# Editing an antibody against galactoside O-acetyltransferase

The target, galactoside O-acetyltransferase or a portion of it: MNILKRLLKMKGNTPTVVYTSGGFNGKLIGKPDQIGDFSVINYGGDVIIGKNVKIGYGVIIISASTITGTDSSKYIKNPVKIGDNVEIGSNATVLPGVTIGDNATVGAGAVVTEDVPPNSVVVGVPAKVVKWKNKSES

The starting antibody Fv, heavy and light variable domains: VH: EVQLVESGGGLVQPGGSLRLSCAASGFTISNYEMHWVRQAPGKGLEWVAYIDVLVDETYYADSVKGRFTISADTSKNTAYLQMNSLRAEDTAVYYCARAPGTVVSGGYGLGYWGQGTLVTVSS VL: DIQMTQSPSSLSASVGDRVTITCRASQSISFKLAWYQQKPGKAPKLLIYSFNTLHSGVPSRFSGSRSGTDFTLTISSLQPEDFATYYCQQQKRGSPYTFGQGTKVEIK

Computed backbone of the complex, before any changes:
Amino acid sequence: MNILKRLLKMKGNTPTVVYTSGGFNGKLIGKPDQIGDFSVINYGGDVIIGKNVKIGYGVIIISASTITGTDSSKYIKNPVKIGDNVEIGSNATVLPGVTIGDNATVGAGAVVTEDVPPNSVVVGVPAKVVKWKNKSES
Amino acid sequence: EVQLVESGGGLVQPGGSLRLSCAASGFTISNYEMHWVRQAPGKGLEWVAYIDVLVDETYYADSVKGRFTISADTSKNTAYLQMNSLRAEDTAVYYCARAPGTVVSGGYGLGYWGQGTLVTVSS
Amino acid sequence: DIQMTQSPSSLSASVGDRVTITCRASQSISFKLAWYQQKPGKAPKLLIYSFNTLHSGVPSRFSGSRSGTDFTLTISSLQPEDFATYYCQQQKRGSPYTFGQGTKVEIK
Repeated sequence: MNILKRLLKMKGNTPTVVYTSGGFNGKLIGKPDQIGDFSVINYGGDVIIGKNVKIGYGVIIISASTITGTDSSKYIKNPVKIGDNVEIGSNATVLPGVTIGDNATVGAGAVVTEDVPPNSVVVGVPAKVVKWKNKSES
Repeated sequence: EVQLVESGGGLVQPGGSLRLSCAASGFTISNYEMHWVRQAPGKGLEWVAYIDVLVDETYYADSVKGRFTISADTSKNTAYLQMNSLRAEDTAVYYCARAPGTVVSGGYGLGYWGQGTLVTVSS
Repeated sequence: DIQMTQSPSSLSASVGDRVTITCRASQSISFKLAWYQQKPGKAPKLLIYSFNTLHSGVPSRFSGSRSGTDFTLTISSLQPEDFATYYCQQQKRGSPYTFGQGTKVEIK
């Protein structure tokens, strides 16, 4: 069986979602009810996930980074908190220190740089609120 | 029913120490931010400190940093405020408060309050 | 530190009046603002959190809004039980969670 045949027969238990601390001391509390292939959860700065969370394909969640620090050699630990009943669209990116409030929806391809209010829909780069959900619909 | 009951207030001399307790019932404190807020007689509200046990996070007002320590004992479902090097300006009613939702809810406010306990710092 | 400038410091109004109270933050606090009501001798009560979300059990005559760093509490039709002192508070991480100085709402 050559490499091409192996790739074409890929099924079953190959892990396609990455959970990593990135070599830091963070913890992962909770798990999404659904998470699409090729998603990454970096919990090096802590990631806390509420109930009934649905995450699409290729989503990147980062809780530890040196990219935005004033000292490029310094580690930044900023917990990411994801509320109950949150939906995160495919190819979205969630930056360190973000809290996504209960019942929020993050649109596909969004880059979430700041906290997302409860009961909101955010889209774009950087993500901005475009809609508030009807609270009478539960 | 969510309830918060503060205790440990009293009269203390400048430079002294007190420990305030906030006994919680109806919820598990490790799932919520717990806060202390004070109000000097006839004055407005002043935030003092918070704790989030789940991610080992504490933060303090500049006026109390280095002198006060917030902590929690999850086995007793109780938050504490250890107050050292007390000054006359620390005289206030001290309230314990809880966020409106869990640490992940994204709610910013103080949804539940105790009755308060009076601390008087006087010579 | 983030300063919360609340206005007016006091106001007089009649039952049935529409009342507005404003808070201005000295820098961006995003949506992280709460409104409280306090009556003499009692602990504060949360009215609105995350600038526009009504806390459980709070009457719908209370509402919150935002324009940039300016936040507004509105009471659409003032009731006798609404005469109290109102505070705003911001909760942006990385700074003390400062309150405004309060607004006393009195019977005209």

The target site combines a hydrophobic patch (Ile29, Ile48), lysines (Lys27, Lys81), acidic loops (Asp102, Asp115) and Trp132. Residues marked heavy or light belong to the antibody, numbered sequentially along each chain; all others are the target's.

Every structure and outcome here is computed by a prediction model, and no binding was measured. Each variant is compared with the baseline, the best design so far.

## Variant 1

Heavy Asp52 in CDR-H2 forms a salt bridge with Lys81, and light Thr53 in CDR-L2 grazes Lys135. What does heavy p.Asp52Trp + light p.Thr53Lys do?

It is predicted to be strongly deleterious, and no reliable binding pose emerges. Tryptophan cannot replace the charge pairing, and the added lysine may repel Lys135, so either edit could be responsible.

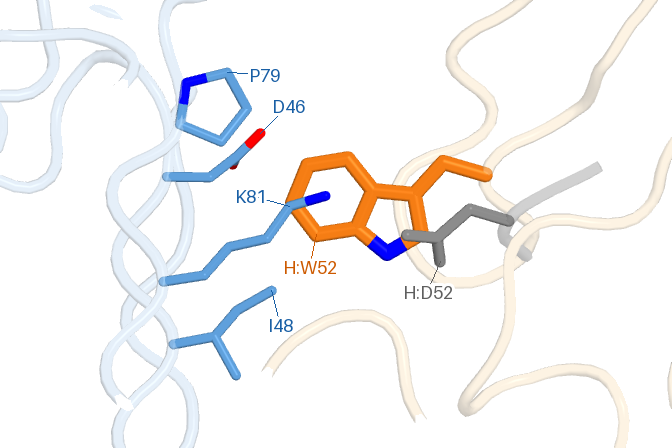
Heavy p.Asp52Trp near Ile48 and Lys81, with the old side chain gray, the new one orange and target residues blue. In every panel, a dashed line is a polar contact in that particular model; the text counts only contacts that most of the models share.

## Variant 2

Heavy Tyr108 in CDR-H3 hydrogen-bonds to Asp115, while light Phe31 in CDR-L1 lies against Asp115, Val116 and Pro117. How does heavy p.Tyr108Asn + light p.Phe31Pro fare?

The calculation strongly disfavors it and cannot place the antibody with confidence. Proline removes a broad aromatic surface and constrains the backbone, a plausible cause, though the shorter heavy side chain may contribute.

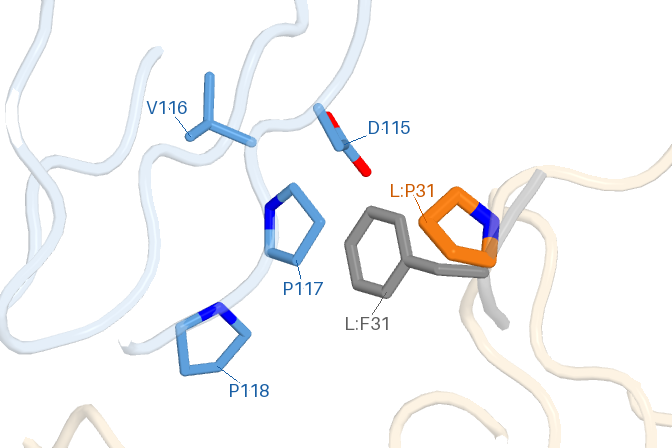
Light p.Phe31Pro overlaid on the baseline's pose, near Asp115, Val116 and Pro117.

## Variant 3

Heavy Asp52 pairs with Lys81, and heavy Gly107 in CDR-H3 only brushes Pro118. What follows from heavy p.Asp52Glu + heavy p.Gly107Tyr?

This variant is predicted to bind more tightly and becomes the baseline. Heavy Glu52 keeps the salt bridge, and heavy Tyr107 packs against Asp102 and Pro118, probably filling space that glycine left empty. Heavy Ser105 adds a hydrogen bond to Asp102.

CDR-H2 makes trades. Heavy Glu57 pairs with Lys77 but approaches the like-charged Asp46, heavy Leu54 loses its backbone bond to Lys27, and heavy Val55 leaves Asp46 and Ile48.

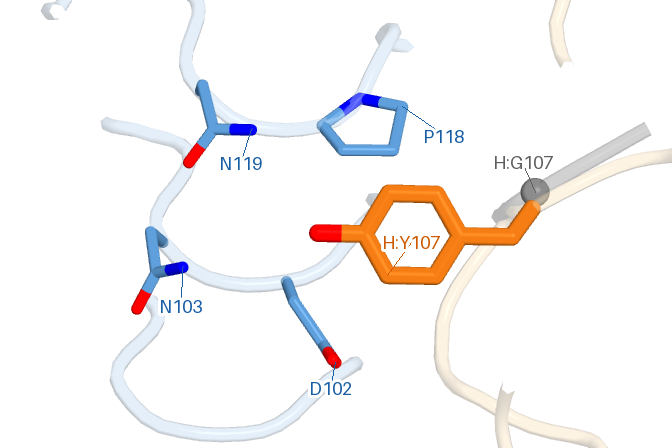
Heavy p.Gly107Tyr beside Asp102, Pro118 and Asn119.

## Variant 4

Heavy Leu54 in CDR-H2 rests on Ile29 and Ile48, and light Phe31 on Asp115 through Pro117. What happens with heavy p.Leu54Glu + light p.Phe31Arg?

Predicted binding is much weaker. Heavy Glu54 retains only Ile29, light Arg31 retains only Pro117, and light Lys32 stops packing against Asp115. Charged side chains seem to be poor substitutes for nonpolar ones on these surfaces.

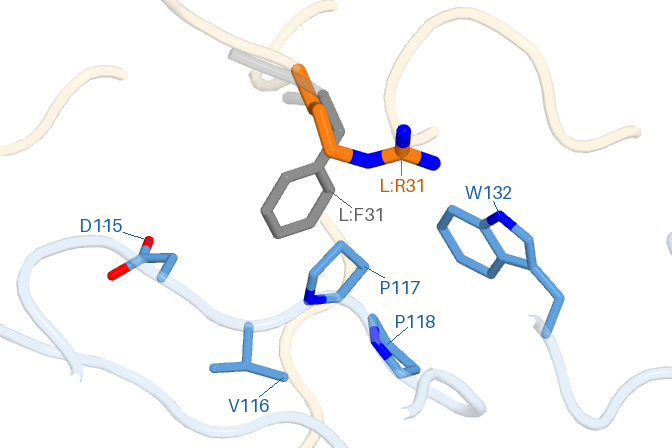
Light p.Phe31Arg with Asp115, Pro117 and Trp132.

## Variant 5

Heavy Ser105 in CDR-H3 bonds to Asp102 twice over, once backbone to backbone, and heavy Tyr108 bonds to Asp115. Where does heavy p.Ser105Asn + heavy p.Tyr108Lys lead?

The pair is predicted to be deleterious. Heavy Asn105 still bonds to Asp102 and heavy Lys108 forms a salt bridge with it, but the backbone pairing disappears and the antibody shifts. Heavy Val103 gains Ile48 and Lys81, and heavy Tyr107 gains Thr99, while heavy Leu54 loses Ile48 and light Lys32 loses its packing on Asp115. The new contacts apparently fail to repay the old.

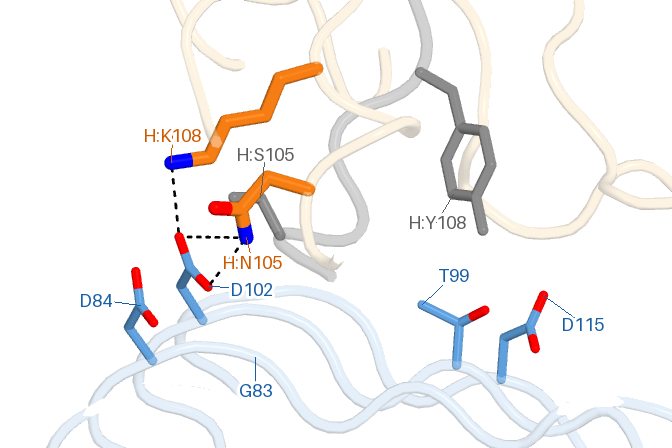
Heavy p.Ser105Asn + heavy p.Tyr108Lys near Thr99, Asp102 and Asp115.

## Variant 6

Heavy Gly106 in CDR-H3 skims Thr99, Gly101 and Pro118, and heavy Tyr108 bonds to Asp115. What comes of heavy p.Gly106Gln + heavy p.Tyr108Phe?

It is predicted to be severely damaging, leaving no dependable pose. Glutamine may not fit where glycine lies so close to the target, and phenylalanine lacks tyrosine's hydrogen-bonding hydroxyl.

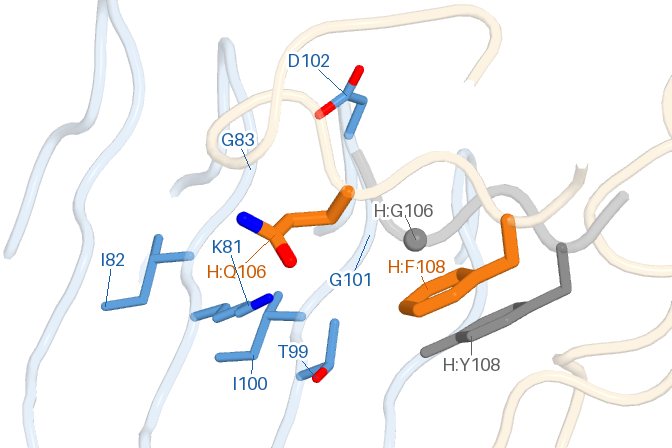
Heavy p.Gly106Gln + heavy p.Tyr108Phe with Thr99, Gly101 and Asp102.

## Variant 7

Heavy Glu52 pairs with Lys81, while light Asn52 in CDR-L2 has no lasting target contact. How does heavy p.Glu52Asp + light p.Asn52Phe compare?

The calculation favors it, and both edits carry forward. Light Phe52 packs against Trp132 and Glu137. Heavy Asp52 keeps the salt bridge, and the contacts traded in variant 3 revert: heavy Leu54 and Val55 regain theirs, while heavy Glu57 and Ser105 give up their additions. Aromatic packing, the shorter acid or both could explain the gain.

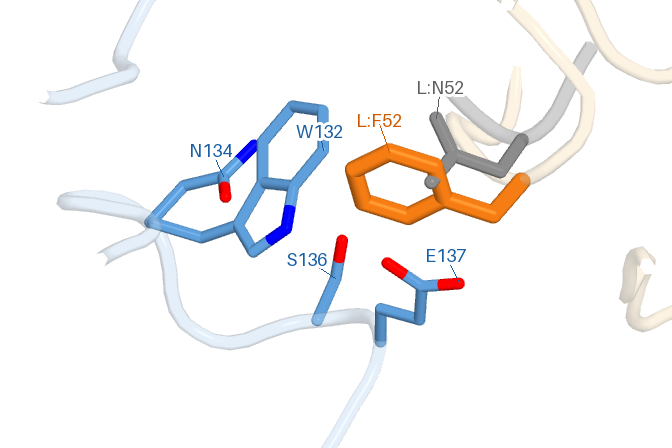
Light p.Asn52Phe beside Trp132 and Glu137.

## Variant 8

Heavy Val55 in CDR-H2 touches Asp46, Ile48, Pro79 and Lys81, and heavy Ser105 pairs its backbone with Asp102. What is the effect of heavy p.Val55Pro + heavy p.Ser105Gly?

This variant is predicted to bind far more weakly. Heavy Gly105 keeps the backbone bond and heavy Pro55 loses only Asp46, but heavy Leu54 and Asp56 both let go of Lys27. Heavy Tyr107 also moves its hydrogen bond from Asn119 to Asp102. Proline may distort CDR-H2, and glycine may loosen CDR-H3.

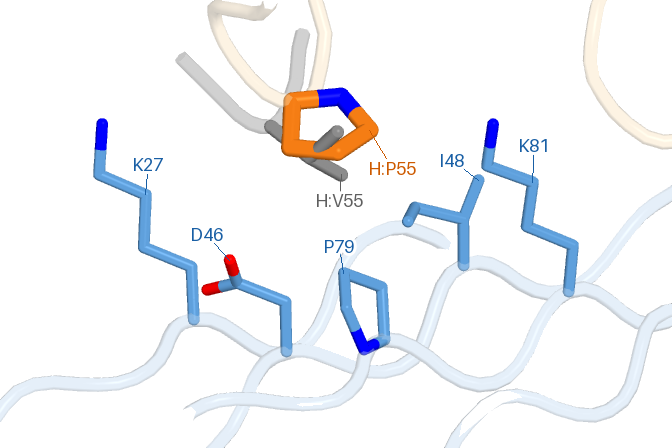
Heavy p.Val55Pro among Lys27, Asp46, Ile48 and Pro79.

## Variant 9

Heavy Tyr107 packs against Asp102 and Pro118 and bonds to Asn119, while light Phe52 meets Trp132 and Glu137. What about heavy p.Tyr107Trp + light p.Phe52Arg?

It is strongly disfavored by the calculation. The pose shifts, with heavy Trp107 moving to Thr99 and Asp115 and heavy Tyr108 taking over Asp102 and Pro118. Light Arg52 keeps only Trp132, and CDR-H2 loses its bonds to Lys27 and heavy Val55's contact with Pro79. The larger ring may not fit tyrosine's place, although the arginine could share the blame.

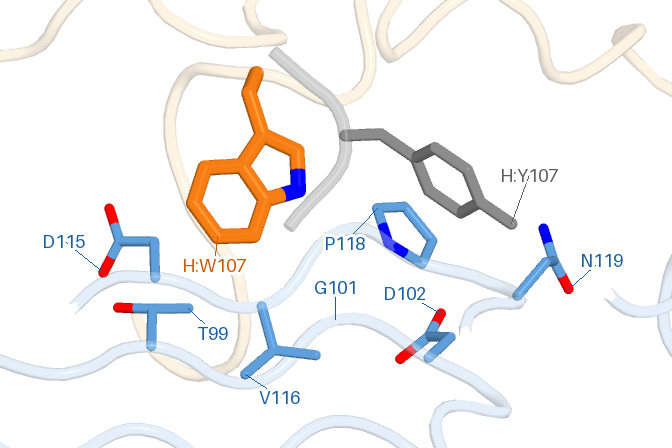
Heavy p.Tyr107Trp with Thr99, Asp102, Asp115 and Pro118.

## Variant 10

Heavy Gly106 lightly touches Thr99, Gly101 and Pro118, and heavy Tyr107 engages Asp102, Pro118 and Asn119. What results from heavy p.Gly106Leu + heavy p.Tyr107Gln?

The predicted damage is large, with no convincing complex. Leucine may crowd the target just as the neighboring ring's packing is removed.

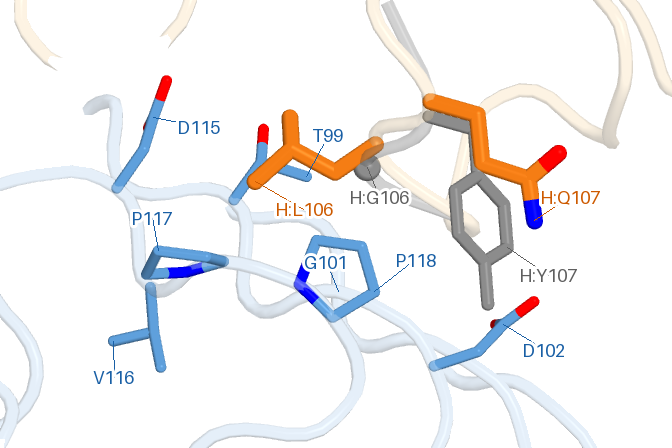
Heavy p.Gly106Leu + heavy p.Tyr107Gln near Thr99, Asp102 and Pro118.

## Variant 11

With heavy Gly106 still skimming the target and heavy Tyr108 bonded to Asp115, how does heavy p.Gly106Asp + heavy p.Tyr108Phe behave?

It is predicted to be highly deleterious, and the pose is again uncertain. Polar, hydrophobic and acidic replacements of this glycine have all fared badly, suggesting a need for little bulk or unusual backbone angles. Each came with a second edit, however.

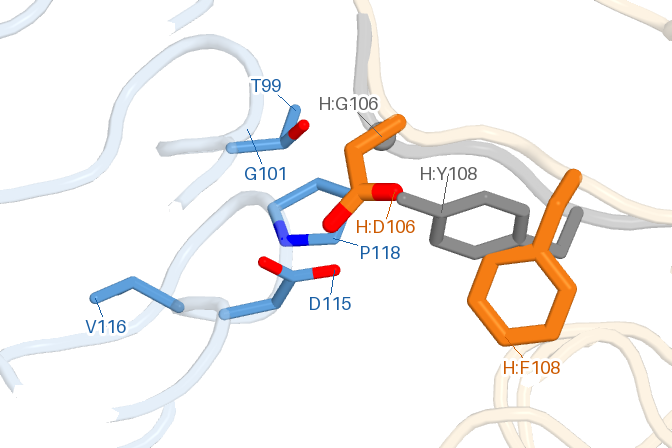
Heavy p.Gly106Asp + heavy p.Tyr108Phe near Thr99, Gly101 and Asp115.

## Variant 12

Neither heavy Glu33 in CDR-H1 nor light Ser30 in CDR-L1 touches the target consistently. What does heavy p.Glu33Tyr + light p.Ser30Arg change?

The pair is predicted to be advantageous and becomes the baseline. Heavy Tyr33 hydrogen-bonds to Lys81. Light Arg30 packs against Glu114, forms a salt bridge with it and bonds to the Asp115 backbone. Light Arg93 gains a bond to the Gly97 backbone, while light Phe31 loses Val116. Both longer side chains probably help by reaching polar partners, though their shares cannot be separated.

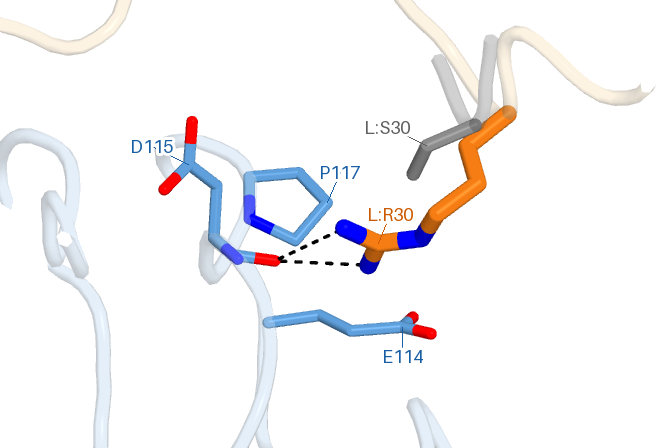
Light p.Ser30Arg with Glu114, Asp115 and Pro117.

## Variant 13

Heavy Ser105 pairs its backbone with Asp102, and light Arg93 in CDR-L3 bonds to the Gly97 backbone. What is expected of heavy p.Ser105Arg + light p.Arg93Ile?

Much weaker binding is predicted, with no trustworthy pose. Arginine might complement Asp102 in charge yet be too bulky here, and isoleucine's side chain cannot donate a hydrogen bond.

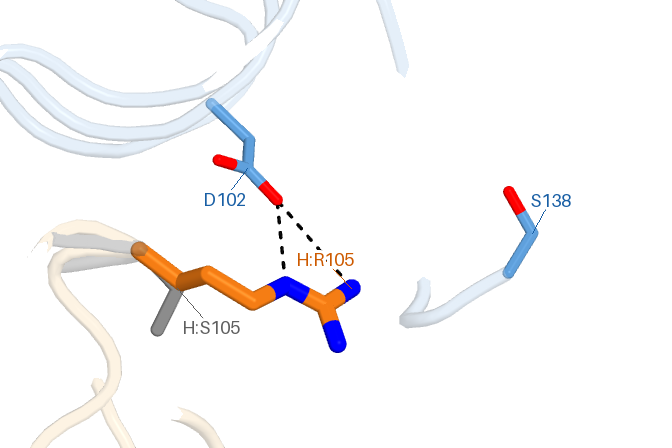
Heavy p.Ser105Arg with Asp102 and Ser138.

## Variant 14

Heavy Tyr108 now only grazes Thr99 and Asp115, while light Arg30 holds Glu114 and the Asp115 backbone. How does heavy p.Tyr108Asn + light p.Arg30Phe turn out?

It is predicted to be neutral, so the baseline stands. Heavy Asn108 makes no persistent contact. Light Phe30 packs against Glu114, Pro117 and Val129, and light Phe51 meets Trp132, so packing may offset the lost polar bonds. Tolerance of heavy Asn108 here points toward the proline in variant 2, though the background has changed.

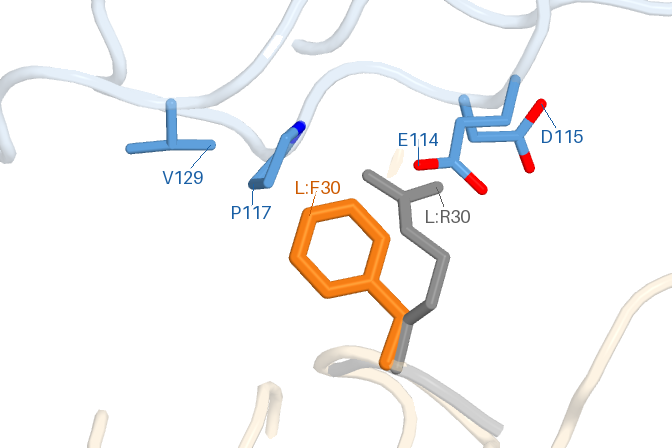
Light p.Arg30Phe beside Glu114, Pro117 and Val129.

## Variant 15

Heavy Val55 touches Asp46, Ile48 and Pro79, and light Phe52 now rests on Trp132 and Lys135. What does heavy p.Val55Ala + light p.Phe52Trp bring?

The edits are predicted to be tolerated, with no clear change, and are not kept. Heavy Ala55 retains only Pro79, and light Trp52 packs against Glu137 instead of its predecessor's partners. The contacts do not explain why these losses cost so little.

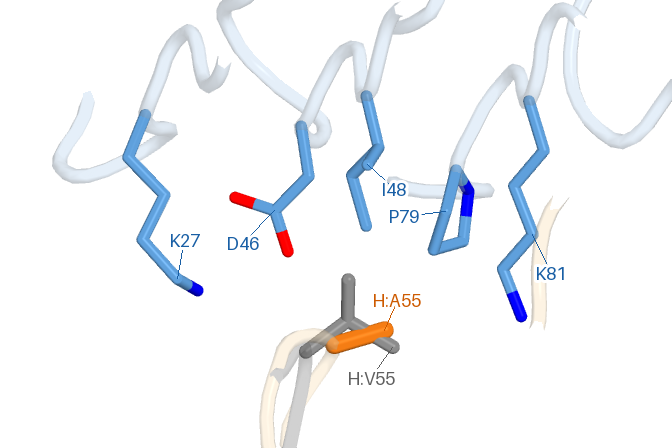
Heavy p.Val55Ala near Asp46, Ile48 and Pro79.

## What the target wants

The best design is variant 12: VH: EVQLVESGGGLVQPGGSLRLSCAASGFTISNYYMHWVRQAPGKGLEWVAYIDVLVDETYYADSVKGRFTISADTSKNTAYLQMNSLRAEDTAVYYCARAPGTVVSGYYGLGYWGQGTLVTVSS VL: DIQMTQSPSSLSASVGDRVTITCRASQSIRFKLAWYQQKPGKAPKLLIYSFFTLHSGVPSRFSGSRSGTDFTLTISSLQPEDFATYYCQQQKRGSPYTFGQGTKVEIK

It carries heavy p.Glu33Tyr + heavy p.Gly107Tyr + light p.Ser30Arg + light p.Asn52Phe. It is predicted to bind far more tightly than the starting antibody, with a confidently modelled interface.

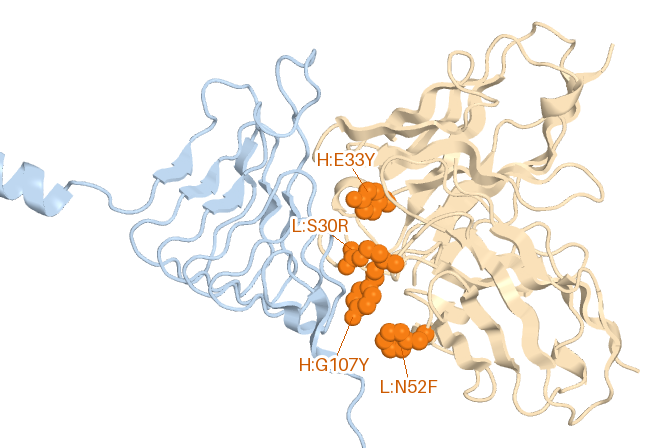
The final complex, with the target pale blue, the antibody pale orange and side chains that differ from the start as orange spheres.

Because edits came in pairs, single-position preferences remain inferences. Around the target's lysines, the predictions favor an acid at heavy 52 and tyrosine at heavy 33 for Lys81, with heavy Asp56 facing Lys27. They favor nonpolar heavy Leu54 and Val104 on the isoleucine patch, while heavy 55 appears to accept valine or alanine. In CDR-H3 they favor heavy Ser105 paired with the Asp102 backbone, glycine at heavy 106, and heavy Tyr107 against Pro118.

On the light chain, they favor arginine or phenylalanine at 30 beside Glu114, Phe31 and Lys32 at Asp115, an aromatic ring at 52 near Trp132, and Arg93 reaching Gly97. They disfavor variants that put proline at heavy 55 or light 31, charge at heavy 54 or light 31, or extra bulk at heavy 105 or 106, and those that replace heavy Tyr107 or remove the acid facing Lys81.